Target: Imm45 family immunity protein, from Asaia (possibly one domain of it).

Target sequence: MNNFTKITLLKRDFVSSGCVFRLPARYPYESIVDFMLCRVPSSDSYFGLIVTTGYKAGIIFQLLPAECLHDSAAVSLSWIKDNWNKWIYEDCSIDEVLFSEGYLAEPDQGTSEG

Starting binder sequence: NSEESERLKRIIRSLRRQIAALRAQIKELREEAEQSGDKEKIEAQIDETFDRIVYLNEQEYVYILLEAANQ

The predicted pose of the binder on its target:
């Protein structure tokens, strides 16, 4: 079950790795694309954005600058909102972006082929 | 060394500027695709520009790792 909400409704100061931005997109993406906040070792901020849906899945398309940091371990939500079009995606409004803490992983204890 | 570190940092900054310029090109091409009757030709240009961004991002990361190792 995916829990997505409008990013503009969030009441918090930061977002963490693994979180997902779902947004309307234009070519060469499909009409909806997900970007995930991910760790990028040794980069300026140690954060980047990876595509997680569609034909472009697996591409790290942006390394984030040190200015994005909330503290040493998270990304500022206000920076994301203020810099959305410049740093993240130029062809949608931040008002159209949905947010999730991440894809739900369920325990795999019941899946056995024994 | 400090001289090699400065060289690597200049390369990283240049790659970042090139990526930003290519993102601006894609935005312009998307607007052209809305107005043009030859959408397939413009989408091929977007594909090429997107692939260049991906390549440059990979190069930027390589240089970031080299600069970190030089410290």

No effect on binding described here was measured in a laboratory; structures and outcomes alike came from a structure prediction model.

## Trial 1: F50->H

F50->H was predicted to render the binder far less potent at binding the target than the baseline, here the starting design. F50 sits on the binder's helix 2, where it packed against the target's P28, Y29, K56 and I59. With histidine there, the model could not place the binder reliably, so no new contacts can be read. A likely reason is that histidine, smaller and more polar than phenylalanine, filled this largely greasy pocket poorly. The baseline kept F50.

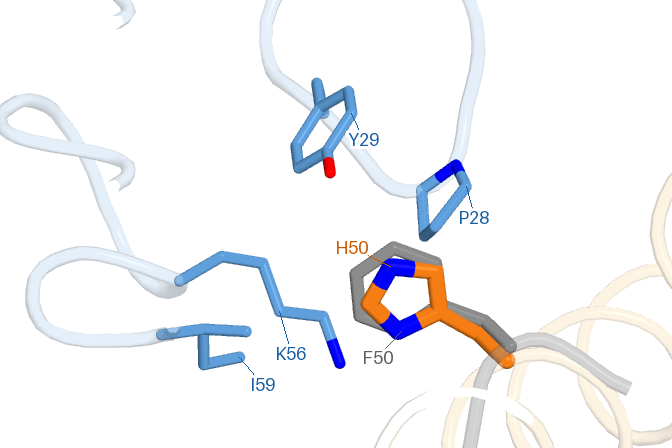
Close-up of F50->H, with the old side chain in gray, the new one in orange and the target's P28, Y29, K56 and I59 in blue. These views use one predicted model apiece and draw its polar contacts as dashes; the text follows the consensus of the predictions, so the two can differ.

## Trial 2: R16->W

Carrying R16->W, the binder was predicted to attach to the target more firmly than the baseline. On helix 1, R16 had formed a salt bridge with the target's D44. W16 gave that up and packed on the target's P65 and W87 instead, while the binder's R30 gained an H-bond to the target's Y89. The inference is that a broad aromatic surface suited P65 and W87 well enough to repay the lost charge pair. W16 joined the baseline.

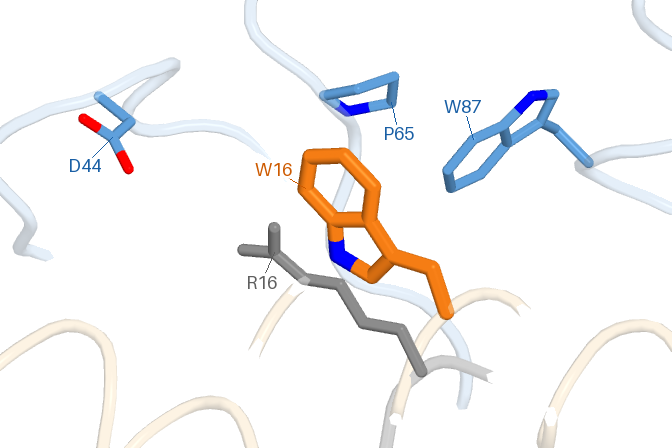
Close-up of R16->W, with the target's D44, P65 and W87.

## Trial 3: R23->E, E43->Q and F50->L

Predicted binding verdict for R23->E, E43->Q and F50->L in the binder: greatly worsened. In the baseline, R23 on helix 1 made a salt bridge with the target's E90 and H-bonds to Q62 and to the backbone of F61 and I88. On helix 2, E43 packed on Y27, and F50 on P28, Y29 and K56. The variant had no dependable pose. E23 would have set a negative charge near the target's E90, a plausible cause, but the three swaps came together and none can be singled out. All were dropped.

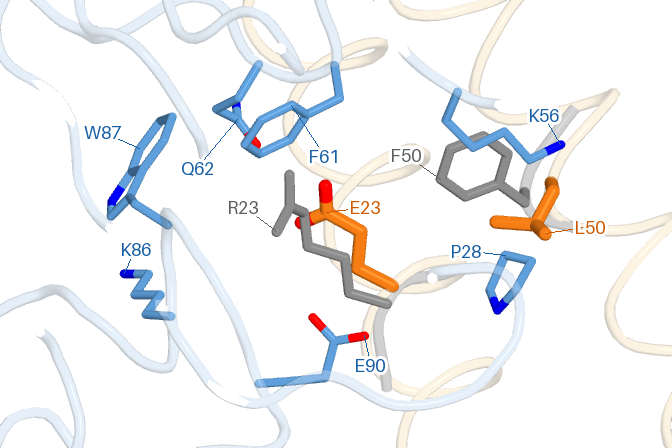
Close-up of R23->E and F50->L, with the variant laid onto the earlier design's pose and the target's P28, K56, F61, Q62, K86, W87 and E90 shown.

## Trial 4: I46->S, E60->D and A68->S

Against the baseline, I46->S, E60->D and A68->S were predicted to leave the binder a far poorer binder. All three positions are on helix 2. I46 had packed on the target's Y27 and P28 and E60 on L63, while A68 had no lasting contact. The model again gave no trustworthy placement. Serine is small and polar, so losing I46's greasy surface may have mattered, though the bundle cannot prove it. The baseline stayed as it was.

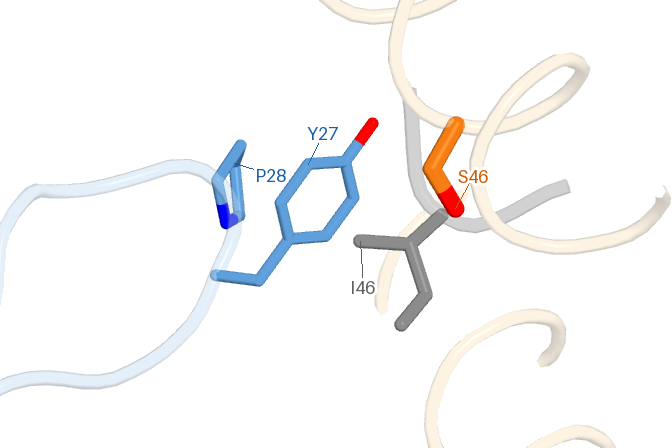
Close-up of I46->S, with the target's Y27 and P28.

## Trial 5: E34->Y, D51->L and I53->G

The predicted binding outcome for E34->Y, D51->L and I53->G, with the baseline as the point of comparison, was a heavy loss. E34, on helix 1, had held a salt bridge with the target's R26. On helix 2, D51 and I53 made only marginal contact with K56 and F61. The variant's pose was too uncertain to interpret. Tyrosine carries no charge to pair with R26, which may be part of the story, but the swaps were not tested apart. None was kept.

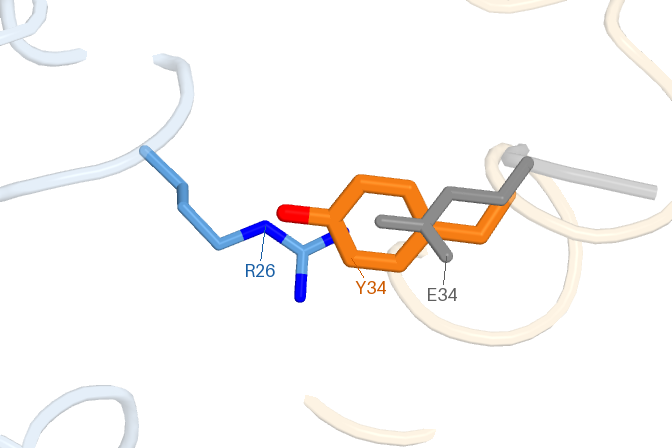
Close-up of E34->Y, with the variant laid onto the earlier design's pose and the target's R26 shown.

## Trial 6: R17->E

In the presence of R17->E, predicted binding to the target appeared enhanced. R17, on helix 1, had no steady partner; E17 formed a salt bridge with the target's K86. Nearby, the binder's R13 gained a salt bridge with the target's E67, and W16 gained an H-bond to the backbone of L63 and packing on L64. Y61 lost its H-bond to the backbone of P41. Placing a negative charge opposite K86 is the simplest explanation. E17 joined W16 in the baseline.

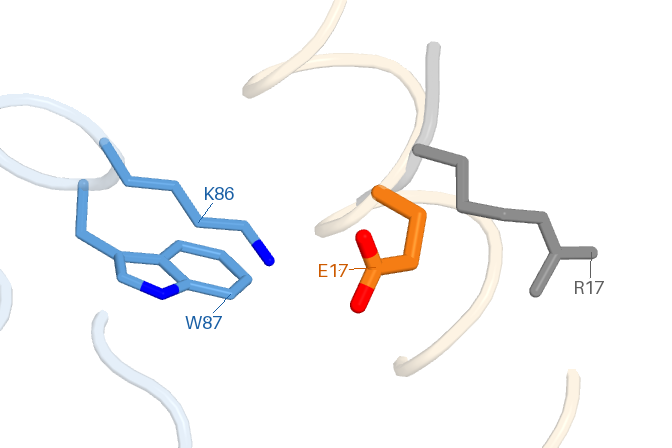
Close-up of R17->E, with the target's K86 and W87.

## Trial 7: K9->R, D47->E and E67->K

Together, K9->R, D47->E and E67->K were predicted to render the binder less potent at binding the target than the baseline. On helix 1, R9 lost K9's salt bridge with the target's D44. On helix 2, E47 kept D47's H-bond and packing with Y27 and added a salt bridge with K56, while K67 replaced an H-bond to S43 with a salt bridge to D44. Yet R13 lost its salt bridge with the target's E67, and W16 lost its contacts with L63 and L64. Those losses may have outweighed the new charge pairs. The baseline was unchanged.

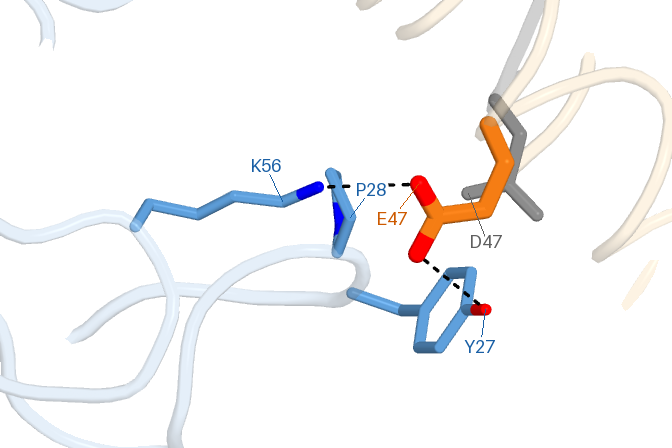
Close-up of D47->E, with the target's Y27, P28 and K56.

## Trial 8: R23->K

Carrying R23->K, the binder was predicted to attach to the target far less firmly than the baseline. On helix 1, K23 retained H-bonds to Q62 and to the backbone of F61, but lost the salt bridge with the target's E90 and the packing on F61 and E90. R13's salt bridge with the target's E67 and R30's with E90 also disappeared. Lysine keeps the positive charge but offers a smaller polar head, which may have held this site less well. R23 stayed.

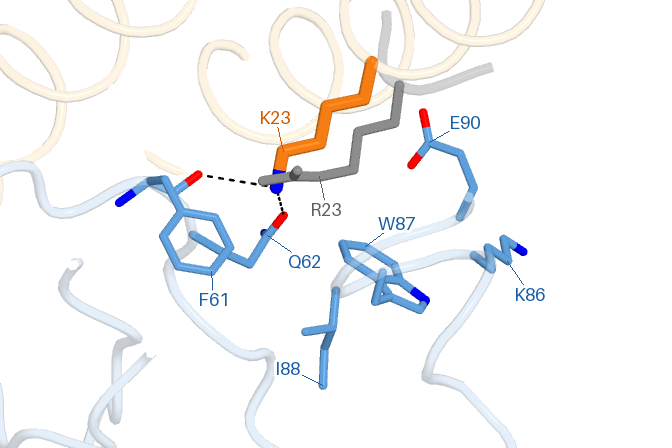
Close-up of R23->K, with the target's F61, Q62, K86, W87, I88 and E90.

## Trial 9: E43->K

Predicted binding verdict for E43->K in the binder: worsened. On helix 2, K43 packed on the target's Y27 just as E43 had, so the local contact does not explain the result. Elsewhere, K27 gained a salt bridge with D91 and Y61 gained packing on P41, but R13 lost its salt bridge with the target's E67, and W16 lost its contacts with L63 and L64. E43 remained in the baseline.

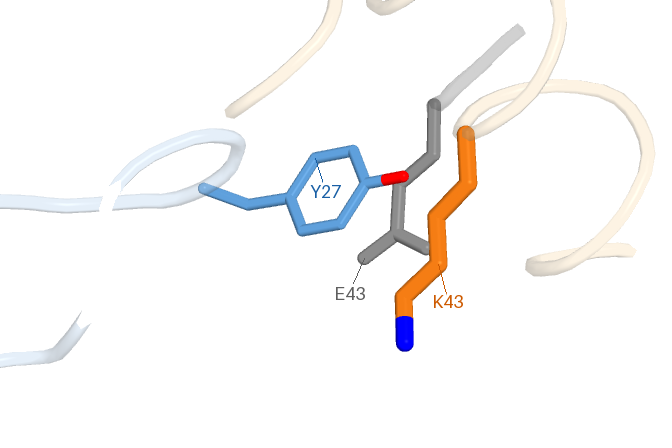
Close-up of E43->K, with the target's Y27.

## Trial 10: A20->V

Against the baseline, A20->V was predicted to leave the binder a far poorer binder. A20, on helix 1, had packed on the target's K86; V20 made no steady contact. The salt bridge between R13 and the target's E67 went, as did W16's contacts with L63 and L64, and R30 came close to the like-charged R26. Valine's extra bulk may have disturbed a tight spot, though so large a drop is not fully explained by the contacts. A20 stayed.

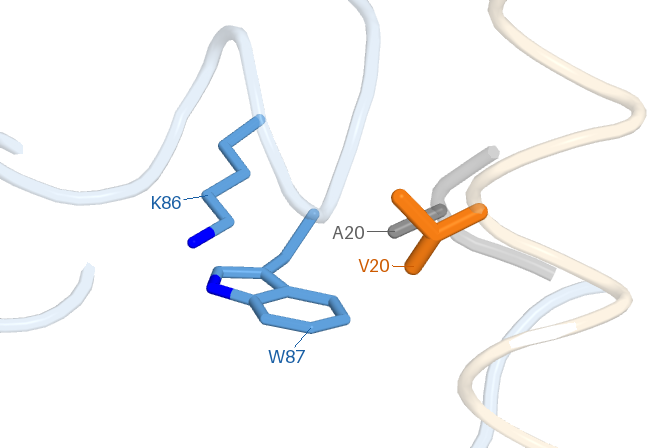
Close-up of A20->V, with the target's K86 and W87.

## Trial 11: F50->H

The predicted binding outcome for F50->H, with the newer baseline as the point of comparison, was a large loss. F50 still packed on the target's P28, Y29 and K56 from helix 2, and histidine again left no reliable pose. W16 and E17 had not made the swap tolerable, which fits a need for a larger greasy ring here. F50 stayed.

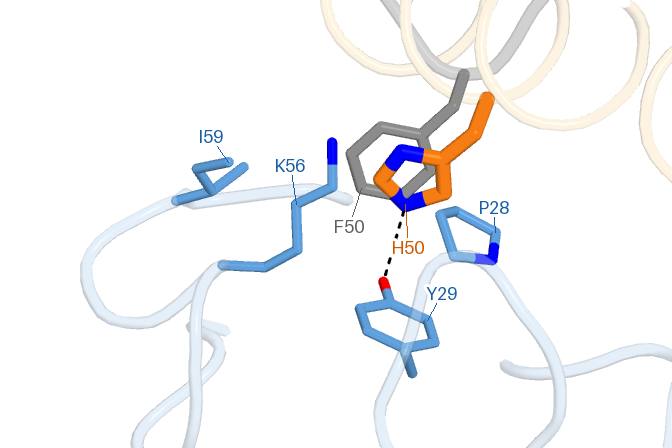
Close-up of F50->H in the updated baseline, with the target's P28, Y29, K56 and I59.

## Trial 12: N57->D, L65->I and Q71->D

In the presence of N57->D, L65->I and Q71->D, predicted binding to the target appeared severely diminished. On helix 2, N57 had made H-bonds to the backbone of F61 and L63 and packed on Q62, while L65 only grazed P41. Q71, in the end loop, had packed on S43. No confident arrangement emerged. Aspartate lacks the amide NH group of asparagine, so N57->D may have cost H-bonds, but the bundle leaves that open. All three were dropped.

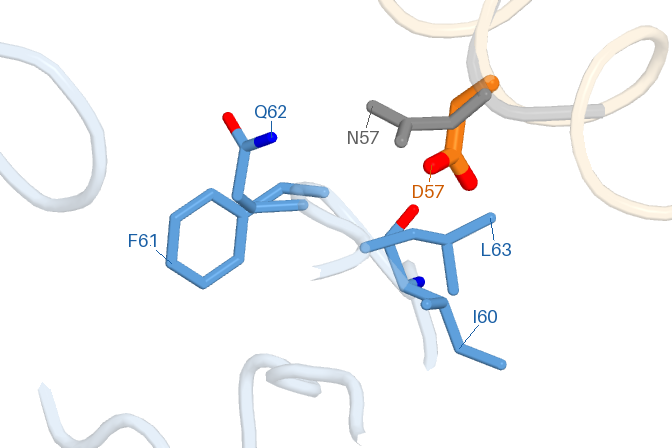
Close-up of N57->D, with the variant laid onto the earlier design's pose and the target's I60, F61, Q62 and L63 shown.

## Trial 13: A20->E, R23->H and Q71->N

A20->E, R23->H and Q71->N were predicted to render the binder far less potent at binding the target than the baseline. On helix 1, A20 had packed on K86, and R23 had joined a salt bridge with E90 to H-bonds with Q62 and the backbone of F61. Q71, in the end loop, had packed on S43. The new pose could not be trusted. Histidine is shorter than arginine and often uncharged, a possible reason, though the swaps were not separated. The baseline held.

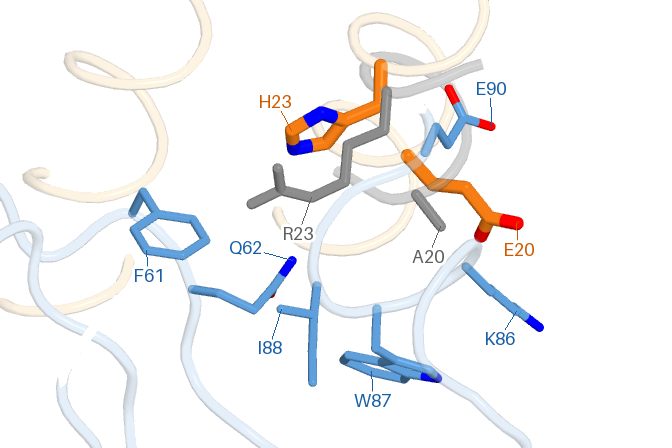
Close-up of R23->H and A20->E, with the target's F61, Q62, K86, W87, I88 and E90.

## Trial 14: I19->V, R30->N and E67->L

Carrying I19->V, R30->N and E67->L, the binder was predicted to attach to the target more firmly than the baseline. On helix 1, V19 touched Q62 as lightly as I19 had. N30 lost R30's salt bridges with E90 and D91 but kept its packing on R26 and its H-bond to the backbone of Y27. On helix 2, L67 exchanged an H-bond to S43, and a negative charge close to D44, for packing on Y46. Removing that like-charge clash may have helped, but no swap was isolated. All three entered the baseline.

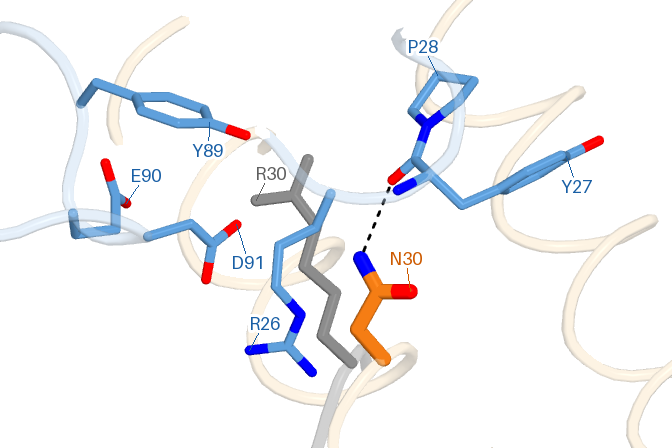
Close-up of R30->N, with the target's R26, Y27, P28, Y89, E90 and D91.

## Trial 15: W16->Q, R23->K and E60->T

Predicted binding verdict for W16->Q, R23->K and E60->T in the binder: improved. On helix 1, Q16 kept packing on W87 and made H-bonds to the backbone of both L63 and L64, where W16 had reached only L63. K23 lost the salt bridge with E90 but kept H-bonds to Q62 and to the backbone of W87 and I88. On helix 2, T60 packed on L63 as E60 had. Q16's added H-bond may have contributed; the credit belongs to the bundle. All three were carried forward.

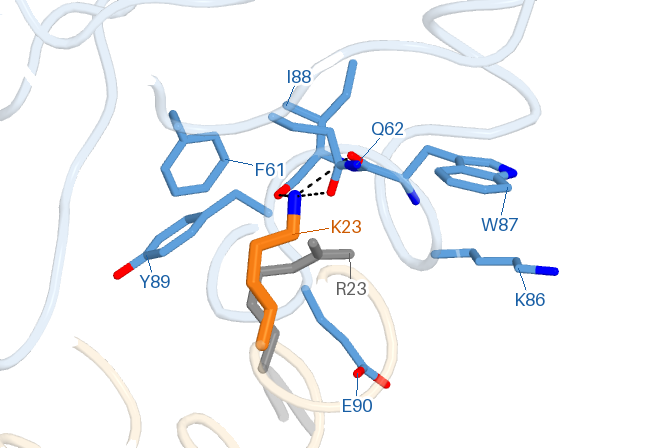
Close-up of R23->K, with the target's F61, Q62, K86, W87, I88, Y89 and E90.

## Trial 16: I64->Y

Against the baseline, I64->Y was predicted to leave the binder a far poorer binder. I64, on helix 2, had packed on the target's V40, Y46 and L63; Y64 lost V40. Packing also vanished between I12 and Y46, Q16 and L63, and A20 and W87. Tyrosine's larger, partly polar side chain may have fitted this greasy patch badly. I64 stayed.

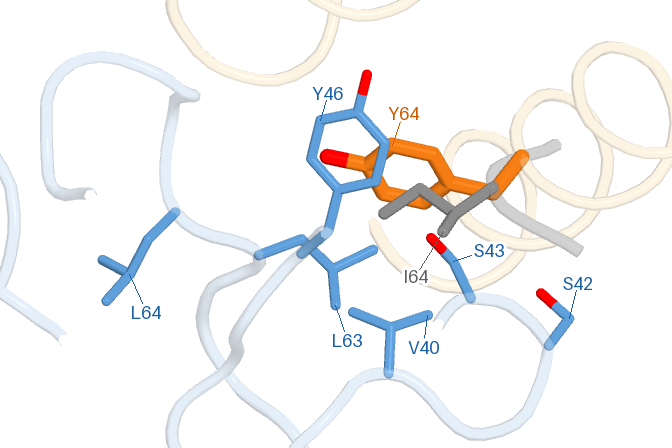
Close-up of I64->Y, with the target's V40, S42, S43, Y46, L63 and L64.

## Trial 17: I12->F, A20->Y and K27->R

The predicted binding outcome for I12->F, A20->Y and K27->R, with the baseline as the point of comparison, was a loss. All three sit on helix 1. F12 added packing on L63 and P65 to that on Y46, and R27 gained a salt bridge with D91. Y20, however, packed on K86 rather than W87, and Q16 lost its H-bonds to the backbone of L63 and L64. Added bulk may have displaced Q16, but the bundle hides which swap was responsible. None was kept.

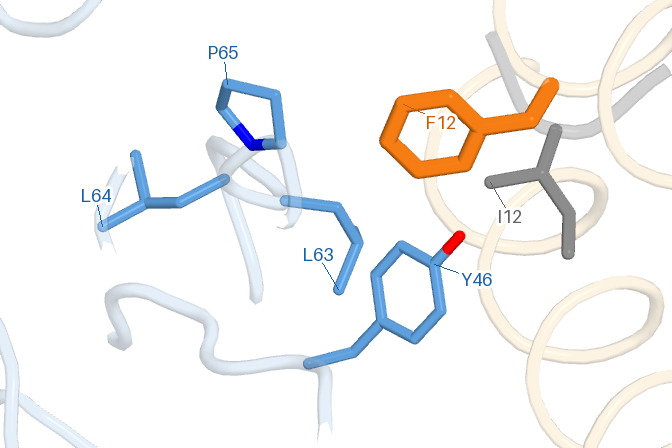
Close-up of I12->F, with the target's Y46, L63, L64 and P65.

## The final design

The best design was the baseline set in trial 15, predicted to bind far better than the start. It carries R16->Q, R17->E, I19->V, R23->K, R30->N, E60->T and E67->L.

Final binder sequence: NSEESERLKRIIRSLQEQVAALKAQIKELNEEAEQSGDKEKIEAQIDETFDRIVYLNEQTYVYILLLAANQ

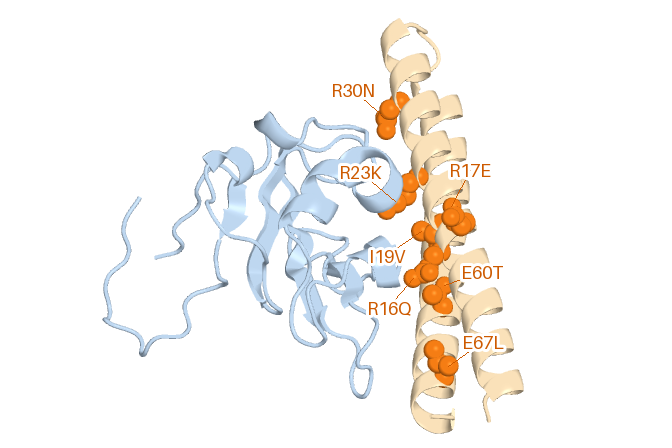
The whole final complex, with the target in pale blue, the binder in pale orange and the side chains that differ from the start as orange spheres.

## What this target wants from a binder

The predictions favor a greasy face on the binder's helix 2. Phenylalanine at 50 is the clearest need, since histidine failed there twice, alone each time. Isoleucine suits 64, where tyrosine alone did badly, and probably 46, where serine was tried only in a bundle. Leucine at 67 looks useful against Y46, with the same caution.

On helix 1, position 17 favors a negative charge facing K86. Position 16 accepted tryptophan and later, within a bundle, glutamine, so contact with W87 and the L63 region seems to matter more than one particular side chain. Position 20 favors alanine: valine alone did badly, and glutamate and tyrosine sat in losing bundles.

Position 23 depends on its surroundings. Lysine alone was costly in place of arginine, yet was accepted later alongside other swaps; glutamate and histidine appeared only in losing bundles. An H-bonding, positively charged side chain is the safer choice. Keeping E34 opposite R26 and N57 near the backbone of I60 and F61 also looks prudent, though neither was tested alone. E43 is best left in place, for reasons the contacts do not show.

Above all, a new salt bridge or extra packing did not guarantee a better prediction. Several losing variants gained such contacts while losing others elsewhere, so a swap should be judged across the whole interface.